# Changing a minibinder against a clostridial DUF4352 protein

The target was a DUF4352 domain-containing protein from Clostridia.

Target sequence: MGETLTTNTLKITYKSSADDKGAEYFPAASGNKIIKLTFEIENISSTDQIVSVYDFKCYSDDVASSAYYYGDNGLSTTTLSSGRKATGNVYFEVPQNANSIDVEYETNYWSGNKAIFVVK

Starting binder: GTVDKDKIRAFVDAVKSGKNARYEGNPKDIVDVDYDEDKDKITVKVGDVEREFDVNDPDVVNIAGDRMVVEFFYIDPKKKRRVKVHVEAKLN

Structure prediction before any mutation:
Amino acid sequence: MGETLTTNTLKITYKSSADDKGAEYFPAASGNKIIKLTFEIENISSTDQIVSVYDFKCYSDDVASSAYYYGDNGLSTTTLSSGRKATGNVYFEVPQNANSIDVEYETNYWSGNKAIFVVK
Amino acid sequence: GTVDKDKIRAFVDAVKSGKNARYEGNPKDIVDVDYDEDKDKITVKVGDVEREFDVNDPDVVNIAGDRMVVEFFYIDPKKKRRVKVHVEAKLN
């Protein structure tokens, strides 16, 4: 938490995590919980970069966990010009009993480049 | 508009070919896109959802380098819930 990872084009800061109750009519499934992660992404390159919540993937005990799209203040897909930042929440539904939780940011989907953050 | 029309055409070609494109959502949904160049409108069909957008709308269309993303929310009238549609392509 507080960890910053730097790629050739992006500086990505994992700011915080918390359990979240989710939206009233869209609770987590039985046995799961919702986690709220807050990230900041800075475009440190000289060209435009797209950032998107879909660039985040979550793995609980190495099993892919589903994104939760009903959370507040979610990171929107946006184009960042050079030097600009985006901050927002990313939500995932994870098992309550998960022993490990990792979140990856895919900086380039087709090349497989990614930054990995340990949540738990 | 001011958008690079060649990039929009490349996006449509990528989605129609199924190469260098991805869709985030229900894997059973068929994804199609069309570009009306004269009106600068892109139409996106995902399963039973079809929406038309101005290619210059930055809330929906994002283009940077060889990456193009079309993303929007749709209210499913049957389930009365928000559905997020995300279609992305590498333009080469």
């Amino acid at each position: 938490m507080g960890e910053t990872l730097t790629t050739n084009t992006l500086k990505i800061t994992y700011k915080s995590s918390a359990d979240d109750k989710g939206a009233e009519y869209f609770p987590a499934a039985s046995g799961n919980k919702i986690i709220k992660l807050t990230f900041e992404i800075e475009n440190i390159s000289s060209t435009d970069q797209i950032v998107s919540v879909y660039d985040f993937k979550c793995y609980s005990d190495d099993v892919a966990s589903s994104a939760y799209y009903y959370g507040d203040n979610g990171l929107s897909t946006t184009t960042l010009s050079s030097g600009r930042k985006a901050t927002g929440n990313v939500y995932f539904e994870v098992p309550q009993n998960a022993n490990s939780i990792d979140v990856e940011y895919e900086t380039n989907y087709w090349s497989g480049n990614k930054a990995i953050f340990v949540v738990k | 508009g001011t958008v690079d029309k060649d990039k929009i055409r490349a996006f449509v070609d990528a989605v129609k070919s199924g190469k260098n494109a991805r869709y985030e959502g229900n894997p059973k949904d068929i994804v199609d896109v069309d570009y009306d160049e004269d009106k600068d409108k892109i139409t996106v069909k995902v399963g039973d959802v079809e929406r038309e957008f101005d290619v210059n709308d930055p809330d929906v269309v994002n283009i940077a380098g060889d990456r193009m993303v079309v993303e929007f929310f749709y209210i499913d009238p049957k389930k009365k819930r928000r559905v997020k549609v995300h279609v992305e392509a590498k333009l080469n």

All structures and binding outcomes here were computed rather than measured.

## Glu24Tyr and Ala64His

Predicted affinity fell sharply with Glu24Tyr and Ala64His. In the starting binder, Glu24 on strand 1 lay against target Tyr54 and formed a salt bridge with target Lys57, while Ala64 on strand 5 nestled against target Asp48, Gln49 and Ile50. Histidine may have been too bulky there, but the mutant could not be placed reliably.

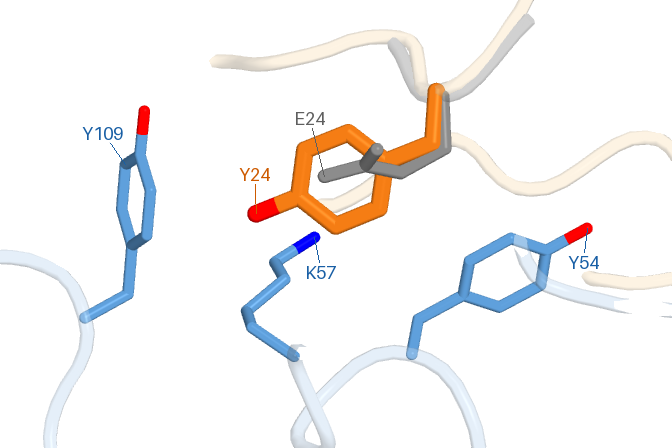
Glu24Tyr overlaid on the earlier pose, with the old side chain gray, the new one orange, and target Tyr54, Lys57 and Tyr109 blue. These views use one predicted model apiece and draw its polar contacts as dashes; the text goes by what most predictions agree on, which may be fewer bonds.

## Glu24Arg and Arg67Ile

Glu24Arg with Arg67Ile made a far poorer predicted binder, with no dependable pose. Arg67, on binder strand 6, had touched target Ile50, hydrogen-bonded to its backbone and paired with target Asp55. Isoleucine's side chain can make neither polar link, and the new Arg24 may have repelled target Lys57.

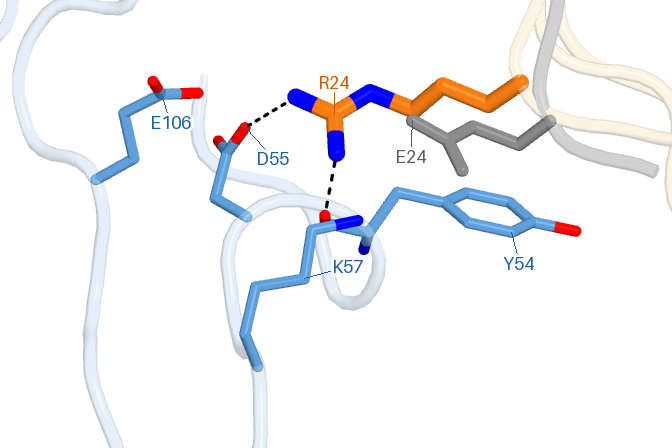
Glu24Arg with target Tyr54, Asp55, Lys57 and Glu106.

## Ala21Leu and Asn62Asp

Computed binding went down steeply with Ala21Leu and Asn62Asp, leaving the pose uncertain. Binder Ala21 had only grazed target Trp110, but Asn62 had rested against target Ile50 and Thr78 and hydrogen-bonded to Thr79. Aspartate adds charge and lacks asparagine's side-chain hydrogen-bond donor, a plausible cost.

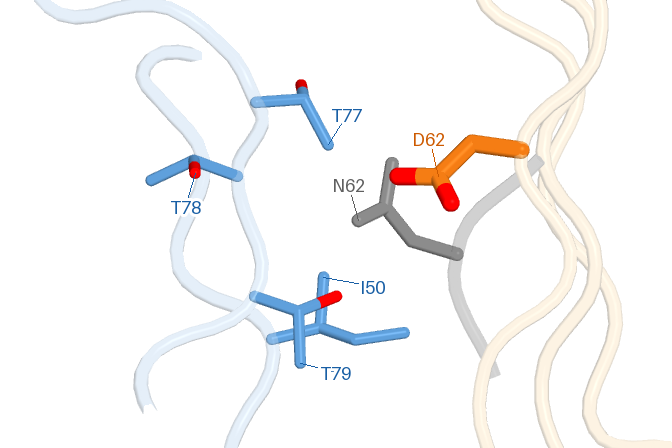
Asn62Asp with target Ile50, Thr78 and Thr79.

## Ile63Ser and Arg81Tyr

Ile63Ser and Arg81Tyr left predicted binding about the same. Serine, like isoleucine, merely brushed target Ile50 and Thr79. On binder strand 7, Tyr81 gave up arginine's contact with target Phe26, while binder Asn62 and Glu71 gained contacts with target Thr77, perhaps compensating. Neither change was kept.

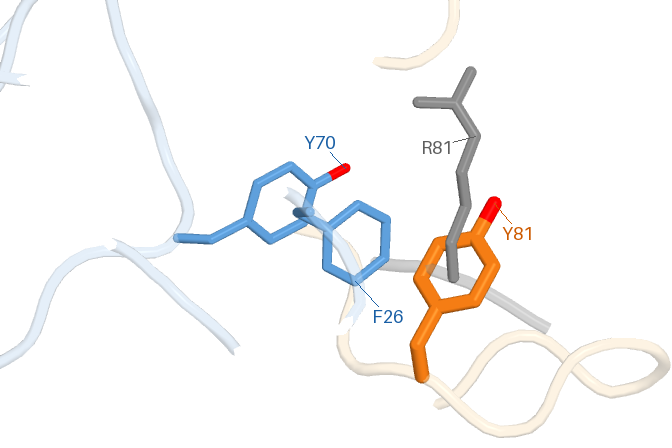
Arg81Tyr with target Phe26 and Tyr70.

## Arg22Met and Ala89Trp

The Arg22Met and Ala89Trp mutant was much less likely to bind, by the model. Binder Arg22 had formed salt bridges with target Asp55 and Glu106 and leaned on Tyr109; neutral methionine cannot pair with those acids. Binder Ala89 had scarcely reached target Trp110, and without a trustworthy pose the effect of enlarging it was unclear.

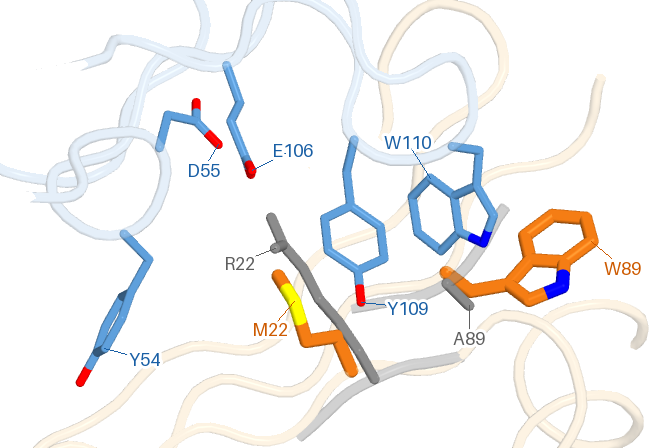
Arg22Met and Ala89Trp overlaid on the earlier pose, with target Asp55, Glu106, Tyr109 and Trp110.

## Ile63Leu and Ala64Thr

Predicted binding was much weaker with Ile63Leu and Ala64Thr, and no convincing pose emerged. Binder Ile63 had been peripheral, whereas Ala64 sat directly against target Asp48, Gln49 and Ile50. Even threonine's small branch may have crowded that stretch.

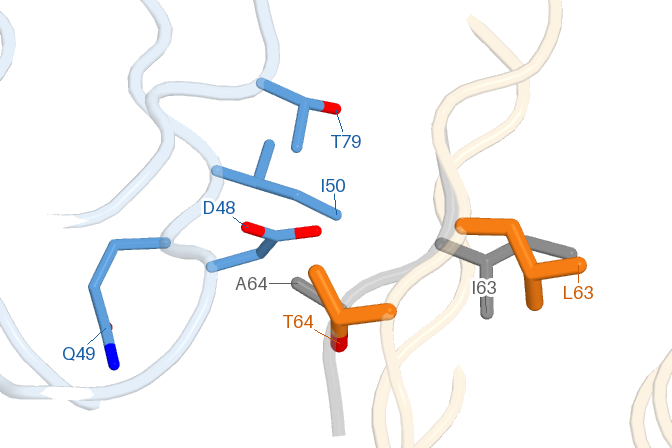
Ala64Thr and Ile63Leu with target Asp48, Gln49, Ile50 and Thr79.

## Lys84Gln and Lys90Leu

With Lys84Gln and Lys90Leu, predicted affinity held roughly level. On binder strand 7, Lys84 had lain against target Tyr54 and Tyr69, whereas glutamine only skimmed Tyr54. Leu90 preserved the contact with target Trp110. Neither positive charge seemed essential, but the starting design remained the current lead.

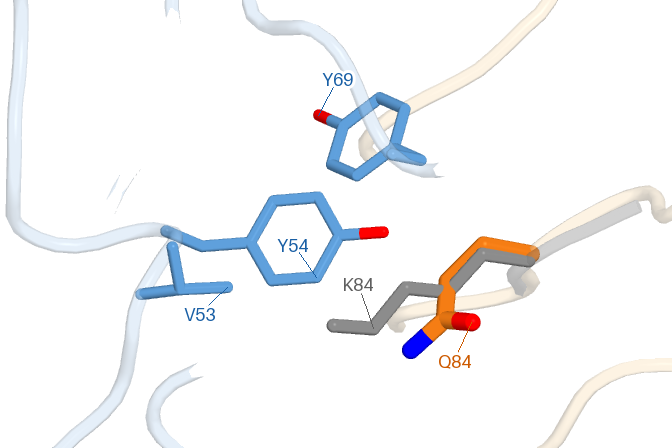
Lys84Gln with target Val53, Tyr54 and Tyr69.

## Ala64Arg and Arg67Val

Ala64Arg and Arg67Val sent computed binding far down. One put a long, charged side chain where a methyl group had met the target; the other removed the group that bonded to target Asp55 and the Ile50 backbone. Either could explain why the mutant found no reliable placement.

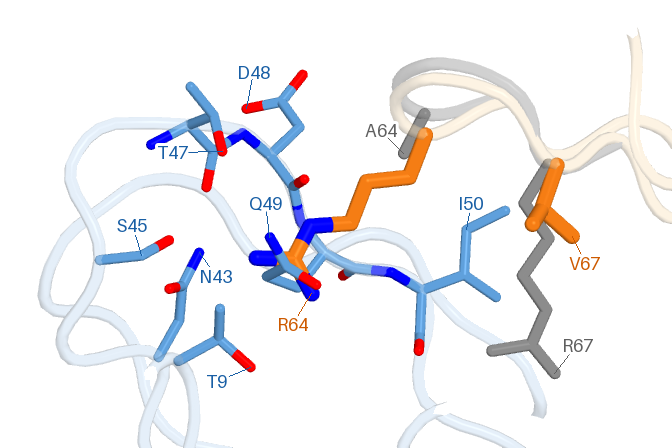
Ala64Arg and Arg67Val overlaid on the earlier pose, with target Asp48, Gln49 and Ile50.

## Ile63Trp and Glu88Leu

A much poorer predicted binder came from Ile63Trp and Glu88Leu. Binder Glu88 had sat near the similarly charged target Asp55, so removing its charge might have eased repulsion. Any relief was apparently outweighed, perhaps by tryptophan's bulk, though the pose was too uncertain to tell.

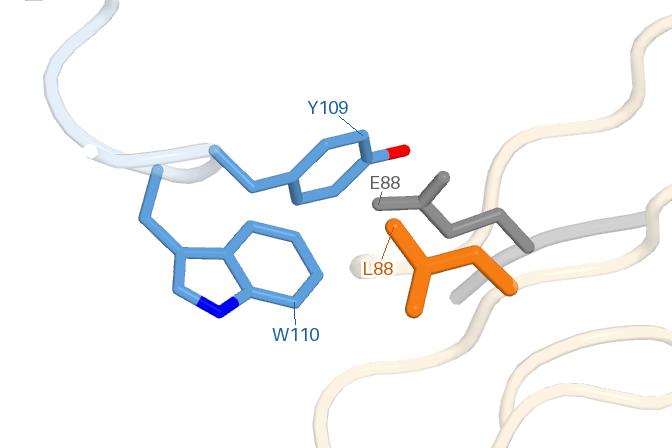
Glu88Leu with target Tyr109 and Trp110.

## Glu24Met and Ile63Asn

Computed binding hardly moved with Glu24Met and Ile63Asn, and neither was retained. Binder Met24 stayed against target Tyr54 but lost the salt bridge to Lys57, suggesting that this bridge was dispensable. Binder Asn63 remained at the fringe of target Ile50 and Thr79.

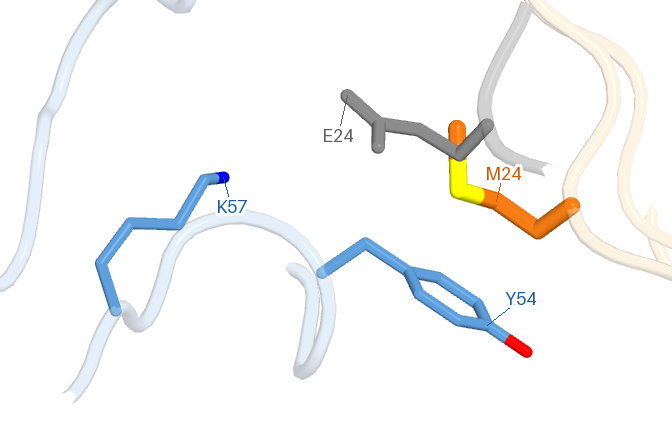
Glu24Met with target Tyr54 and Lys57.

## His86Tyr and Lys90Arg

Predicted affinity rose with His86Tyr and Lys90Arg, and this mutant became the current lead. On binder strand 7, Tyr86 kept histidine's contact with target Tyr54 and also reached Ser52, hydrogen-bonding to it. Arg90 lay against target Trp110, as lysine had.

Elsewhere, binder Arg22 gained contacts with target Trp110 and the Tyr54 backbone, and binder Asn26 met target Tyr69. Tyrosine's longer reach or arginine's flat, ring-friendly tip could have helped, but their effects were not separated.

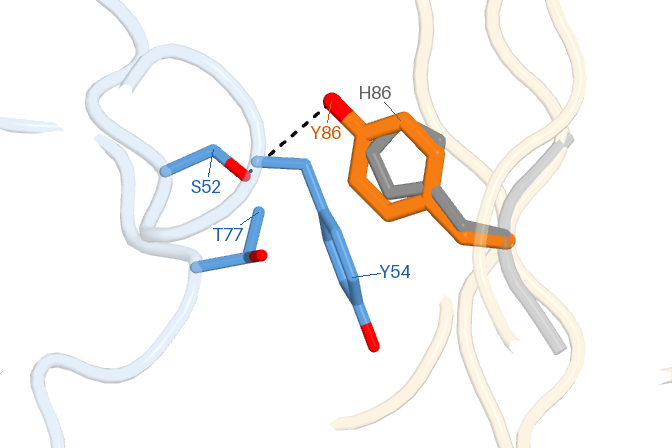
His86Tyr with target Ser52, Tyr54 and Thr77.

## Glu24Tyr and Arg67Lys

Against the current lead, Glu24Tyr and Arg67Lys greatly weakened predicted binding. Binder Tyr24 hydrogen-bonded to target Lys57 and the Tyr54 backbone. Binder Lys67 still touched target Ile50 but lost both the backbone hydrogen bond and the Asp55 salt bridge, suggesting that charge alone could not replace arginine. Binder Tyr86 also lost its bond to target Ser52.

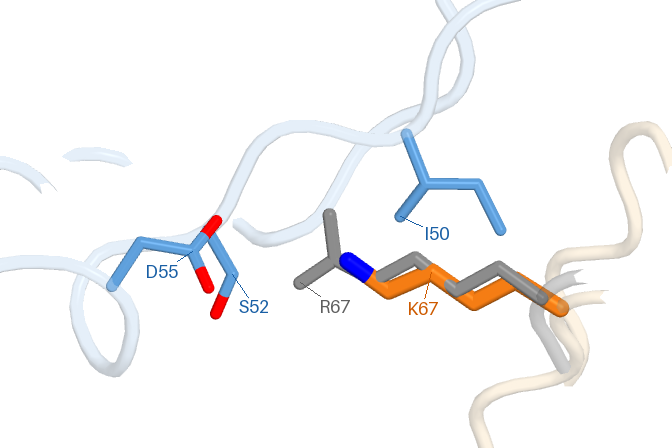
Arg67Lys with target Ile50, Ser52 and Asp55.

## Lys79Thr and Lys84Asn

Lys79Thr and Lys84Asn gave a better predicted binder, which became the current lead. Binder loop position 79 made no lasting target contact before or after. Lys84 had rested on target Tyr54; the shorter asparagine met target Tyr69 instead, and binder Glu71 now touched Tyr54. This rearrangement may have suited the two rings, although other contacts were lost and Thr79 could have acted indirectly.

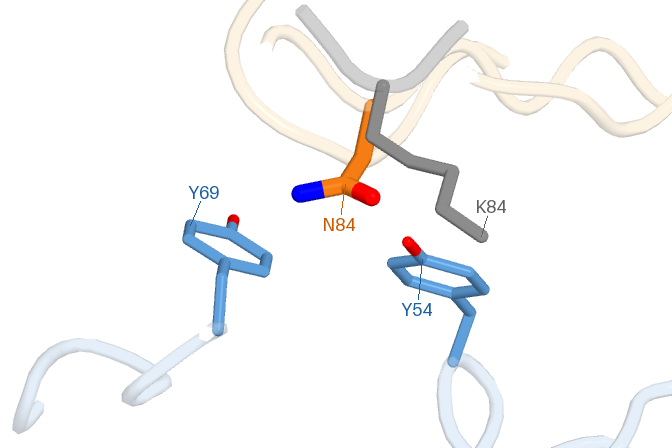
Lys84Asn with target Tyr54 and Tyr69.

## Ile63Asn and Ala64Asn

After Ile63Asn and Ala64Asn, predicted affinity fell a long way. The pose shifted: binder Asn64 left target Asp48, Gln49 and Ile50 for Thr79, and binder Asn63 lost touch with the target. Since Ile63Asn had been tolerated in another pairing, enlarging Ala64 was the likelier cause.

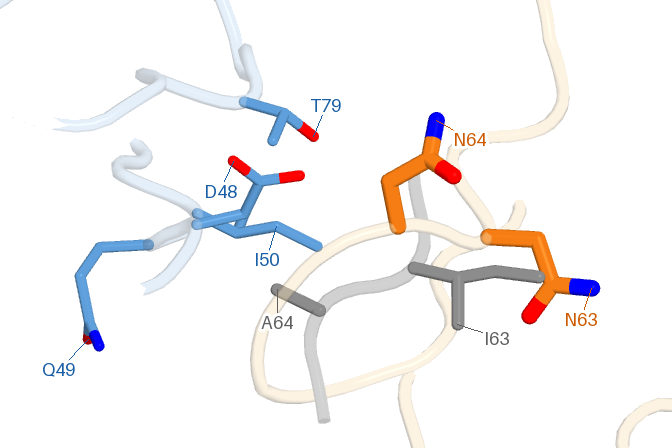
Ala64Asn and Ile63Asn with target Asp48, Gln49, Ile50 and Thr79.

## Asn20Ala and Ala21Gly

By the model, Asn20Ala and Ala21Gly made binding much less likely. Both original residues had grazed target Trp110. Ala20 made no persistent contact, while Gly21 gained a backbone hydrogen bond to target Tyr109. These contacts do not explain the drop; flexible glycine may have loosened binder strand 1.

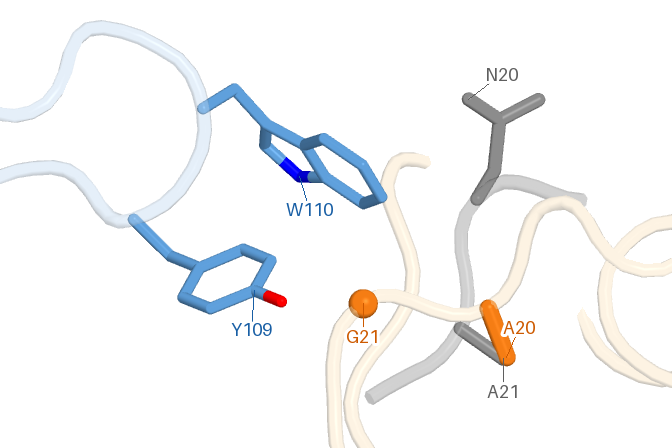
Ala21Gly and Asn20Ala with target Tyr109 and Trp110.

## Asn26Ile and Tyr86Leu

Computed binding dropped heavily with Asn26Ile and Tyr86Leu. Ile26, in a binder loop, lost asparagine's contact with target Tyr69. Leu86 still touched target Tyr54, but binder Arg67 lost its salt bridge to target Asp55. Losing either the loop contact or the aromatic ring may have unsettled the interface.

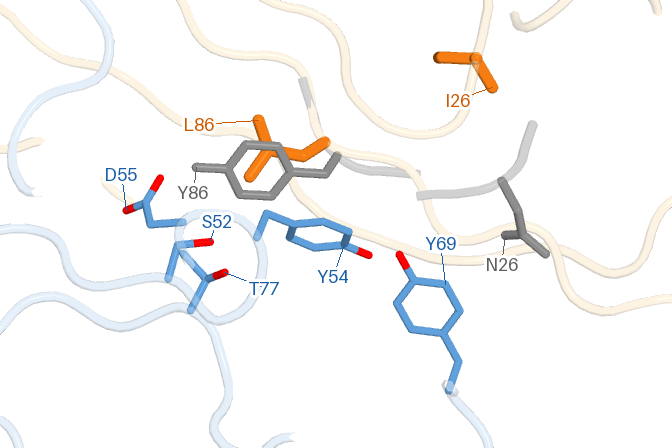
Tyr86Leu and Asn26Ile with target Ser52, Tyr54, Asp55 and Tyr69.

## Asn84Pro and Arg90Lys

Predicted binding was weaker with Asn84Pro and Arg90Lys. Pro84 still met target Tyr69, and Lys90 still met target Trp110, though binder Asn26 came away from Tyr69. Proline lacks a backbone hydrogen-bond donor and may have strained strand 7, or lysine may have suited the tryptophan less well.

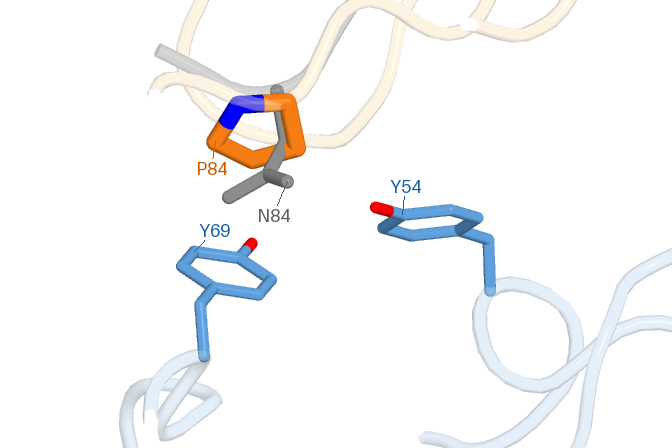
Asn84Pro with target Tyr54 and Tyr69.

## Arg67Phe and Glu71Pro

Arg67Phe and Glu71Pro produced a far poorer predicted binder that could not be positioned with confidence. Phenylalanine cannot reproduce arginine's polar links to target Ile50 and Asp55. Binder Glu71 had touched target Tyr54 and hydrogen-bonded to Thr77; proline removed that side chain and may have distorted strand 6.

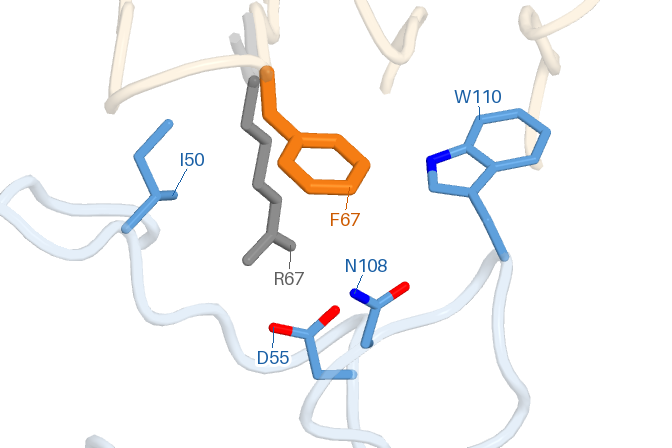
Arg67Phe overlaid on the earlier pose, with target Ile50, Asp55 and Trp110.

## Ile63Leu and Ala89Leu

With Ile63Leu and Ala89Leu, predicted affinity fell steeply. Leu63 still only brushed target Ile50 and Thr79, Leu89 made no stable target contact, and binder Ala64 slipped off target Gln49. Such small differences leave the fall unexplained, though the binder's own packing may have suffered.

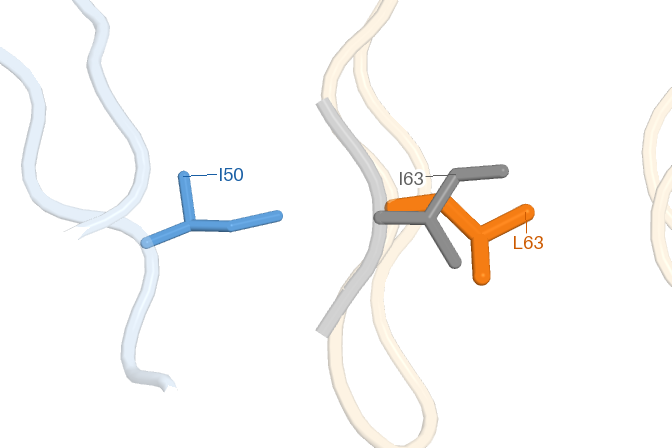
Ile63Leu with target Ile50.

## The resulting design

The best design overall carried Lys79Thr, Lys84Asn, His86Tyr and Lys90Arg. Its predicted binding was far stronger than the starting binder's, and its interface was modelled with confidence.

Final binder: GTVDKDKIRAFVDAVKSGKNARYEGNPKDIVDVDYDEDKDKITVKVGDVEREFDVNDPDVVNIAGDRMVVEFFYIDPKTKRRVNVYVEARLN

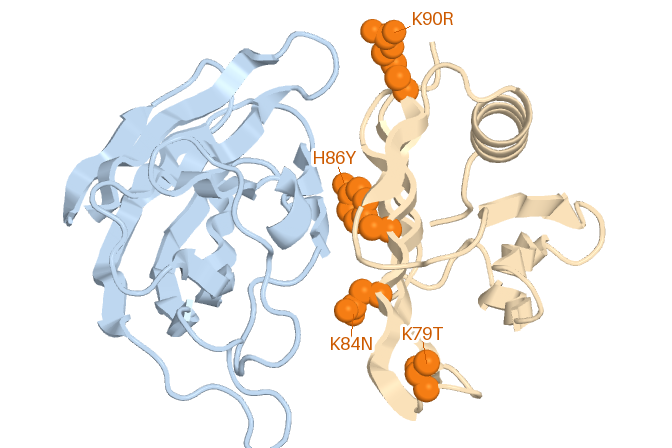
The whole final complex, with the target pale blue, the binder pale orange and the changed side chains as orange spheres.

## What this target wants from a binder

Around target Ile50, the predictions favored a small alanine at binder position 64, a hydrophobic Val69, and Asn62 hydrogen-bonding to target Thr79. They also favored arginines at binder positions 22 and 67, both paired with target Asp55.

Along the target's aromatic rings, the preferred binder set Tyr86 and Glu71 against target Tyr54, compact asparagines at 26 and 84 against target Tyr69, and Arg90 against target Trp110. Binder position 24 tolerated methionine, and 63 tolerated small polar residues.

The predictions argued against enlarging binder Ala64 or Ala89, replacing Arg67 even with lysine, putting leucine or tryptophan at 63, and introducing proline or glycine into the strands. Because every mutant carried two changes, these single-position preferences remain inferences.